Designing a minibinder against a Burkholderiales zinc ribbon domain-containing protein

The target sequence is: MNHSAEPDDMPGLSVFEKSCAYCGARFRVLASHLPRQDVPEAYACPECGKHYELESAVEPEVRLLKPRSDGKQDRYQETMF

The starting binder sequence is: SSEGILKELQKIWQKLETIVLQYEEIKKKKKGKKKTKKEKELIKELEEIVKQLEALLKKAEKEGASDEAIQKVRIVLRVARKLYRKYQNQ

Backbone model:
């Protein structure tokens, strides 16, 4: 038997955690969604600056949860070596 | 409290969603570039929503709501402001 859905559900907001692929920092990402308003938006790891994208109505909110785990202080650079 | 803040936010989000749906439907049917009376009314409602969200953010900070609740208020405020600017400029 199903309980009724929670009346305060906000389906247009999504929250998830991400670990940075470069530096290992963990951060929360909060995205927003509205009919015909979502476009590719960039966000960045708050520790190293590596960029990511998702569809969102505005630029996502990012909040650092755990500092980088790689022991470095550098910024991510999209360069060839 | 965070629960009270989020319940207010949910009501505001539902109004925002309704405004977007109504505005976008009018734009699909509209022949000219001048704003209709209904479009102007929706933009005014959106301006009031921005003010409500600004007040809600201050309330959430004053009441010490959770970091996640404050983040949710902030992102909805940014959405409302972006829509207000967008619809004003069309």

Every structure and binding outcome here comes from prediction, and none has been measured.

Is changing I to L at position 75 likely to make the binder stickier? No, predicted binding is about the same. On the binder's third helix, I75 rests against target L13, L30, A31, S32, V58 and E61. Leucine, equally large and greasy, gives up L13 and V58 but keeps the rest, which apparently suffices. The starting design remains the parent sequence, the best so far on which each candidate is built.

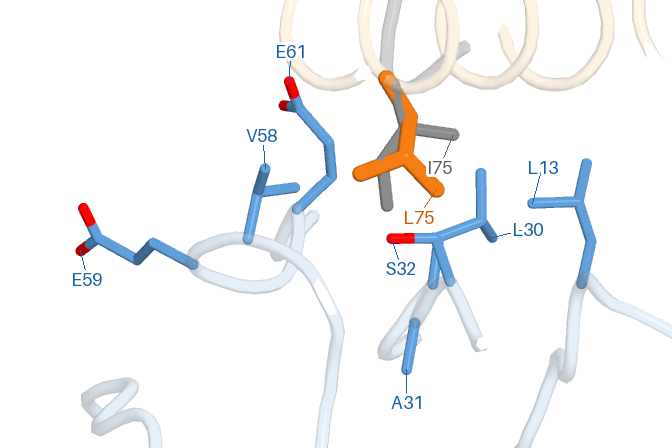
I to L at binder position 75 near target L13, L30 and V58, with the old side chain gray, the new one orange and target residues blue. Dashes in these pictures mark polar contacts in a single prediction; some don't hold up in repeat predictions, and the text doesn't count them.

Where does a candidate with D to S at position 67, R to E at 78 and L to D at 83 land relative to the parent sequence? Far below it, the prediction says. In the parent, binder D67 forms salt bridges with target R28 and R63, binder R78 pairs with target E61, and binder L83 touches target Q37. The candidate cannot be placed reliably. Lost charge pairs and a new acid near E61 are plausible causes.

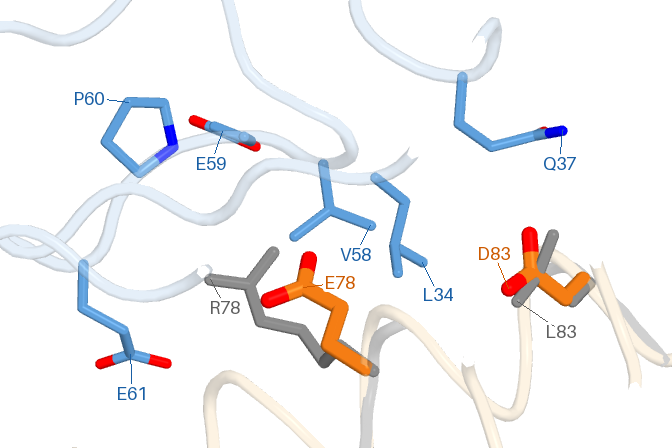
R to E at position 78 and L to D at 83, overlaid on the parent's pose near target Q37 and E61.

Could K to R at position 7, R to I at 78 and L to R at 83 cost the binder some grip? Yes, the predicted grip loosens greatly, and again no dependable pose emerges. Binder K7 has no steady contact to lose. Isoleucine, however, cannot replace the bonds from binder R78 to target E61 and the E59 backbone, though the charge added at 83 may also matter.

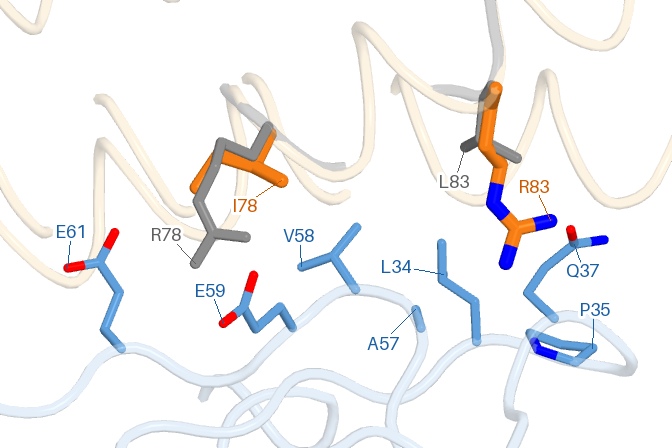
R to I at position 78 and L to R at 83, overlaid on the parent's pose near target Q37, E59 and E61.

With L to F at position 9, E to I at 24 and R to N at 78, is the binder expected to keep, gain or lose binding? It is likely to lose binding. On the first helix, F9 adds target L13 to its contact with M10, and I24 trades a hydrogen bond to target Q37 for contact with P35 and R36. The short, neutral N78 only grazes target V58 and E61. That may be the main cost, even though binder R74 takes over pairing with E61.

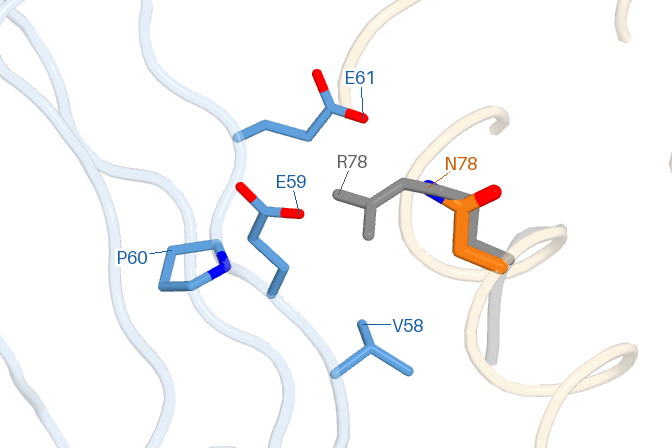
R to N at position 78 beside target V58, E59 and E61.

Would you expect V to F at position 79 to help the binder engage? No, it should hinder engagement severely. Binder V79 sits against target V58, and with phenylalanine the model finds no trustworthy arrangement. Since this mutation stands alone, it suggests that the spot has too little room for a ring.

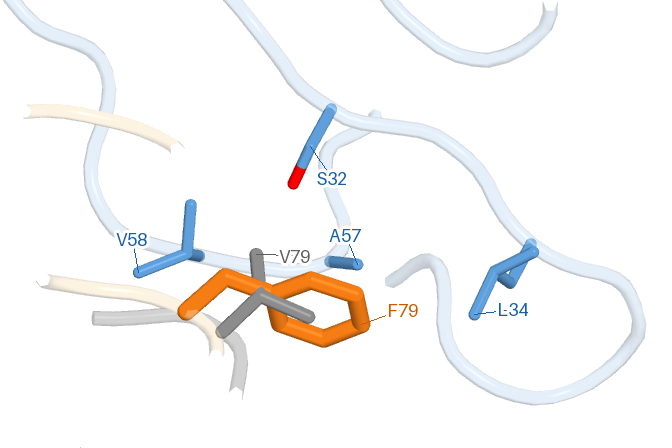
V to F at position 79 among target S32, L34 and V58.

Are E to D at position 17 and L to Y at 21 likely to make the binder stickier? No, it is likely less sticky. Binder D17 still touches target L34, but Y21 loses the hold that leucine has on target P35. Losing that nonpolar contact is a reasonable, though unisolated, explanation.

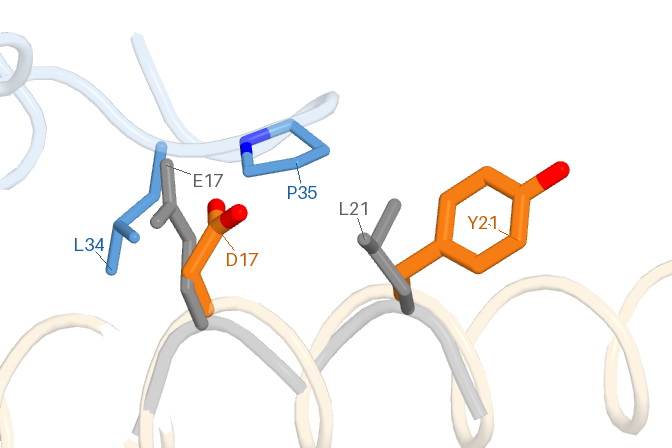
E to D at position 17 and L to Y at 21 near target L34 and P35.

Where does the combination of E to Y at position 24, E to W at 68 and I to A at 75 land? Below the parent in predicted binding. Binder Y24 exchanges target Q37 for R36, and W68 spreads over target V15, R28 and L30. But A75 retains only L30 from isoleucine's broad footprint, and binder D67 loses its salt bridge to target R28. The added aromatic surface seems not to compensate.

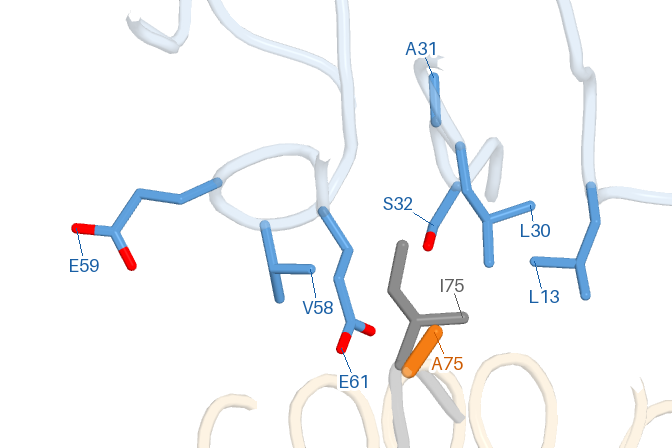
I to A at position 75 facing target L13, L30 and V58.

Could E to L at position 24 cost the binder some grip? No, the predicted grip tightens. The hydrogen bond to target Q37 goes, and leucine settles against target P35 and R36. Binder V20 also reaches P35, and binder K28 no longer sits near the like-charged R36. Nonpolar contact seems to suit this loop, so the earlier candidates with I or Y here may have suffered from their other mutations. This becomes the parent sequence.

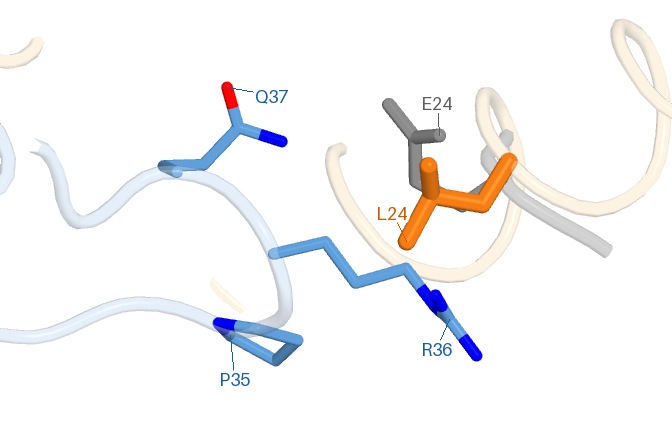
E to L at position 24 beside target P35, R36 and Q37.

Should L to F at position 6, I to T at 75 and R to E at 78 keep, gain or lose binding? They are predicted to lose a great deal. Binder F6 finds target D8, and T75 hydrogen-bonds to target E61, but threonine sheds most of isoleucine's nonpolar contacts. E78 keeps only target V58, forfeiting the E61 salt bridge and the backbone bonds to E59 and P60. Both losses probably contribute.

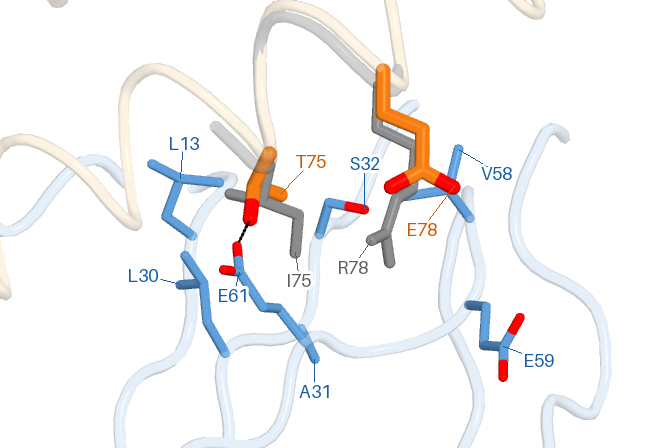
I to T at position 75 and R to E at 78 near target L30, V58 and E61.

Would you expect Q to L at position 10 to help engagement? No, predicted engagement seems unaffected. Binder Q10 lies against target M10, while leucine merely brushes D9 and M10. That contact appears to matter little, and the parent stays.

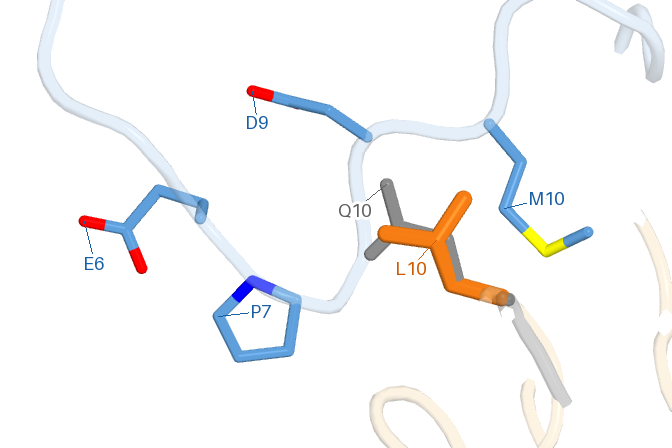
Q to L at position 10 near target D9 and M10.

Are Q to M at position 71, K to M at 72 and I to L at 75 likely to make the binder stickier? Yes, likely stickier. Binder M71 gives up a hydrogen bond to target R28 but lies across L30, E61, V62 and R63. M72 keeps target L30 and swaps L13 for A5 and M10, while L75 still covers target L30, A31 and S32. Flexible, nonpolar methionines plausibly suit the surface around L30. Leucine alone made little difference earlier, which points toward them without separating their roles. All three mutations enter the parent sequence.

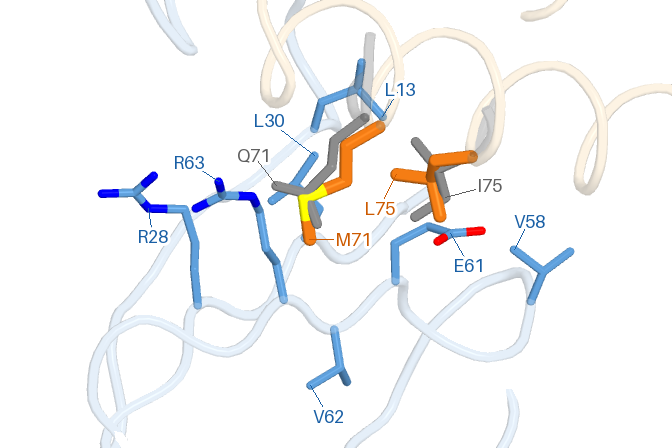
Q to M at position 71 and I to L at 75 near target L30, E61 and R63.

Where does a candidate with D to E at position 67 and V to T at 79 land? Above the parent, by prediction. The longer acid preserves the salt bridge to target R63. Threonine, close to valine in size, trades contact with target V58 for a hydrogen bond to S32. Binder W13 also gains S32, and binder R74 pairs with target E61. The new hydrogen bond may help, but neither mutation is tested alone. Both are carried forward.

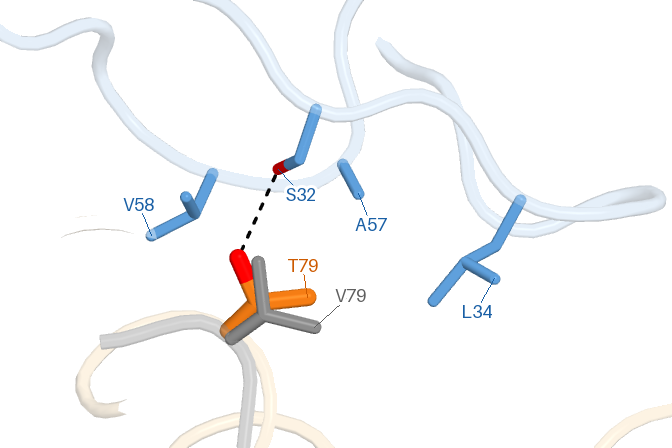
V to T at position 79 near target S32 and V58.

Could L to S at position 75, V to T at 76 and R to S at 78 cost the binder some grip? Yes, the modelled grip loosens sharply. Binder S75 retains only target E61, T76 scarcely reaches target L13, and S78 has no lasting contact. These polar replacements appear to remove nonpolar packing and charge pairing together.

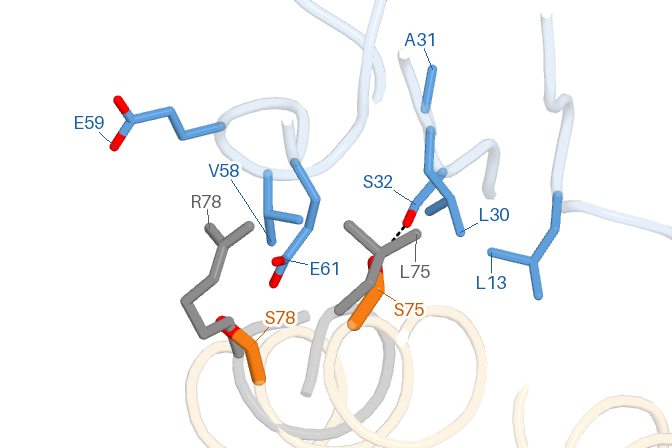
L to S at position 75 and R to S at 78 facing target L30, E59 and E61.

With M to D at position 71 and L to F at 75, is binding expected to hold, rise or fall? It is expected to fall a long way. Binder D71 forms salt bridges with target R28 and R63, and F75 touches more of the target than leucine does, so their contacts do not explain the result. Elsewhere, binder W13 loses target P11 and L13, and binder E17 loses target L34, perhaps because the first helix shifts.

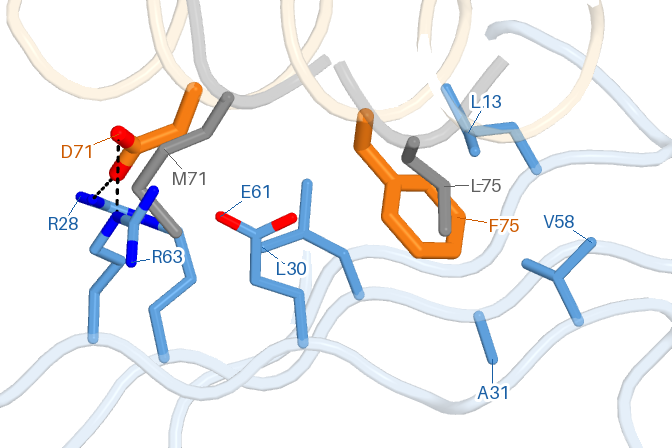
M to D at position 71 and L to F at 75 near target R28, L30 and R63.

Would you expect Q to K at position 10, L to M at 83 and Q to K at 88 to help? No, predicted engagement barely changes. Binder K10 replaces a bond to the backbone of target D9 with a salt bridge to its side chain. M83 adds target L34 alongside Q37, and position 88 still has no steady contact. The extra contacts bring no evident benefit, and the parent stays.

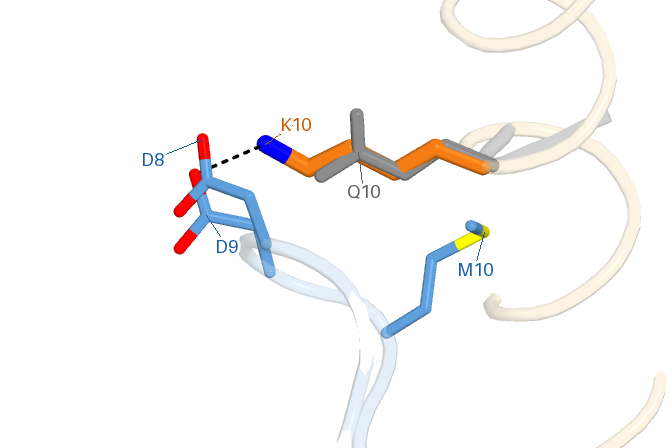
Q to K at position 10 beside target D8, D9 and M10.

Are Q to R at position 10, K to A at 44 and Y to F at 87 likely to make the binder stickier? No, it is likely unchanged. Binder R10 moves the backbone hydrogen bond from target D9 to D8 and keeps M10. Position 44, on the second helix, makes no steady contact, and either ring at 87 only skims target Q37. These positions seem tolerant, and the mutations are not kept.

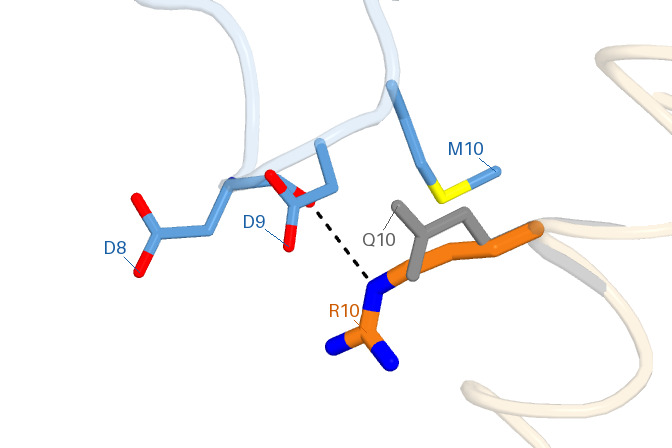
R in place of Q at position 10 beside target D8, D9 and M10.

The best design overall carries L24, E67, M71, M72, L75 and T79. It is predicted to bind far better than the start, with a confidently modelled interface.

Its sequence is: SSEGILKELQKIWQKLETIVLQYLEIKKKKKGKKKTKKEKELIKELEEIVKQLEALLKKAEKEGASEEAIMMVRLVLRTARKLYRKYQNQ

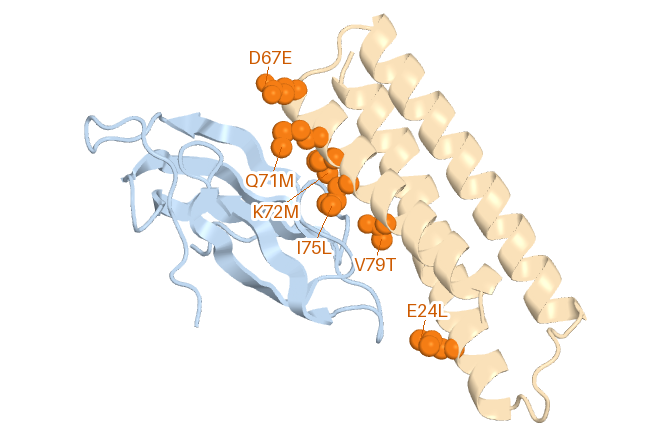
The final complex, with the target pale blue, the binder pale orange and side chains that differ from the start as orange spheres.

The predictions favor a binder whose third helix covers the target's surface around L30 with nonpolar side chains: methionines at 71 and 72, and leucine or isoleucine at 75. Position 79 suits a small side chain, with threonine able to bond to target S32. Around these, the favored design places an acid at 67 against target R63, arginines at 74 and 78 against E61, and lysine at 82 against E41. On the first helix, W13 spans target M10 to L13 and reaches L34, while V20, L21 and L24 cover the loop around target P35. Position 10 accepts varied side chains.

The clearest thing to avoid is a bulky ring at 79. Every candidate that replaces R78, or puts a small or aromatic residue at 75, also has weaker predicted binding, although each carries other mutations too. Extra contacts or salt bridges alone do not guarantee a better prediction.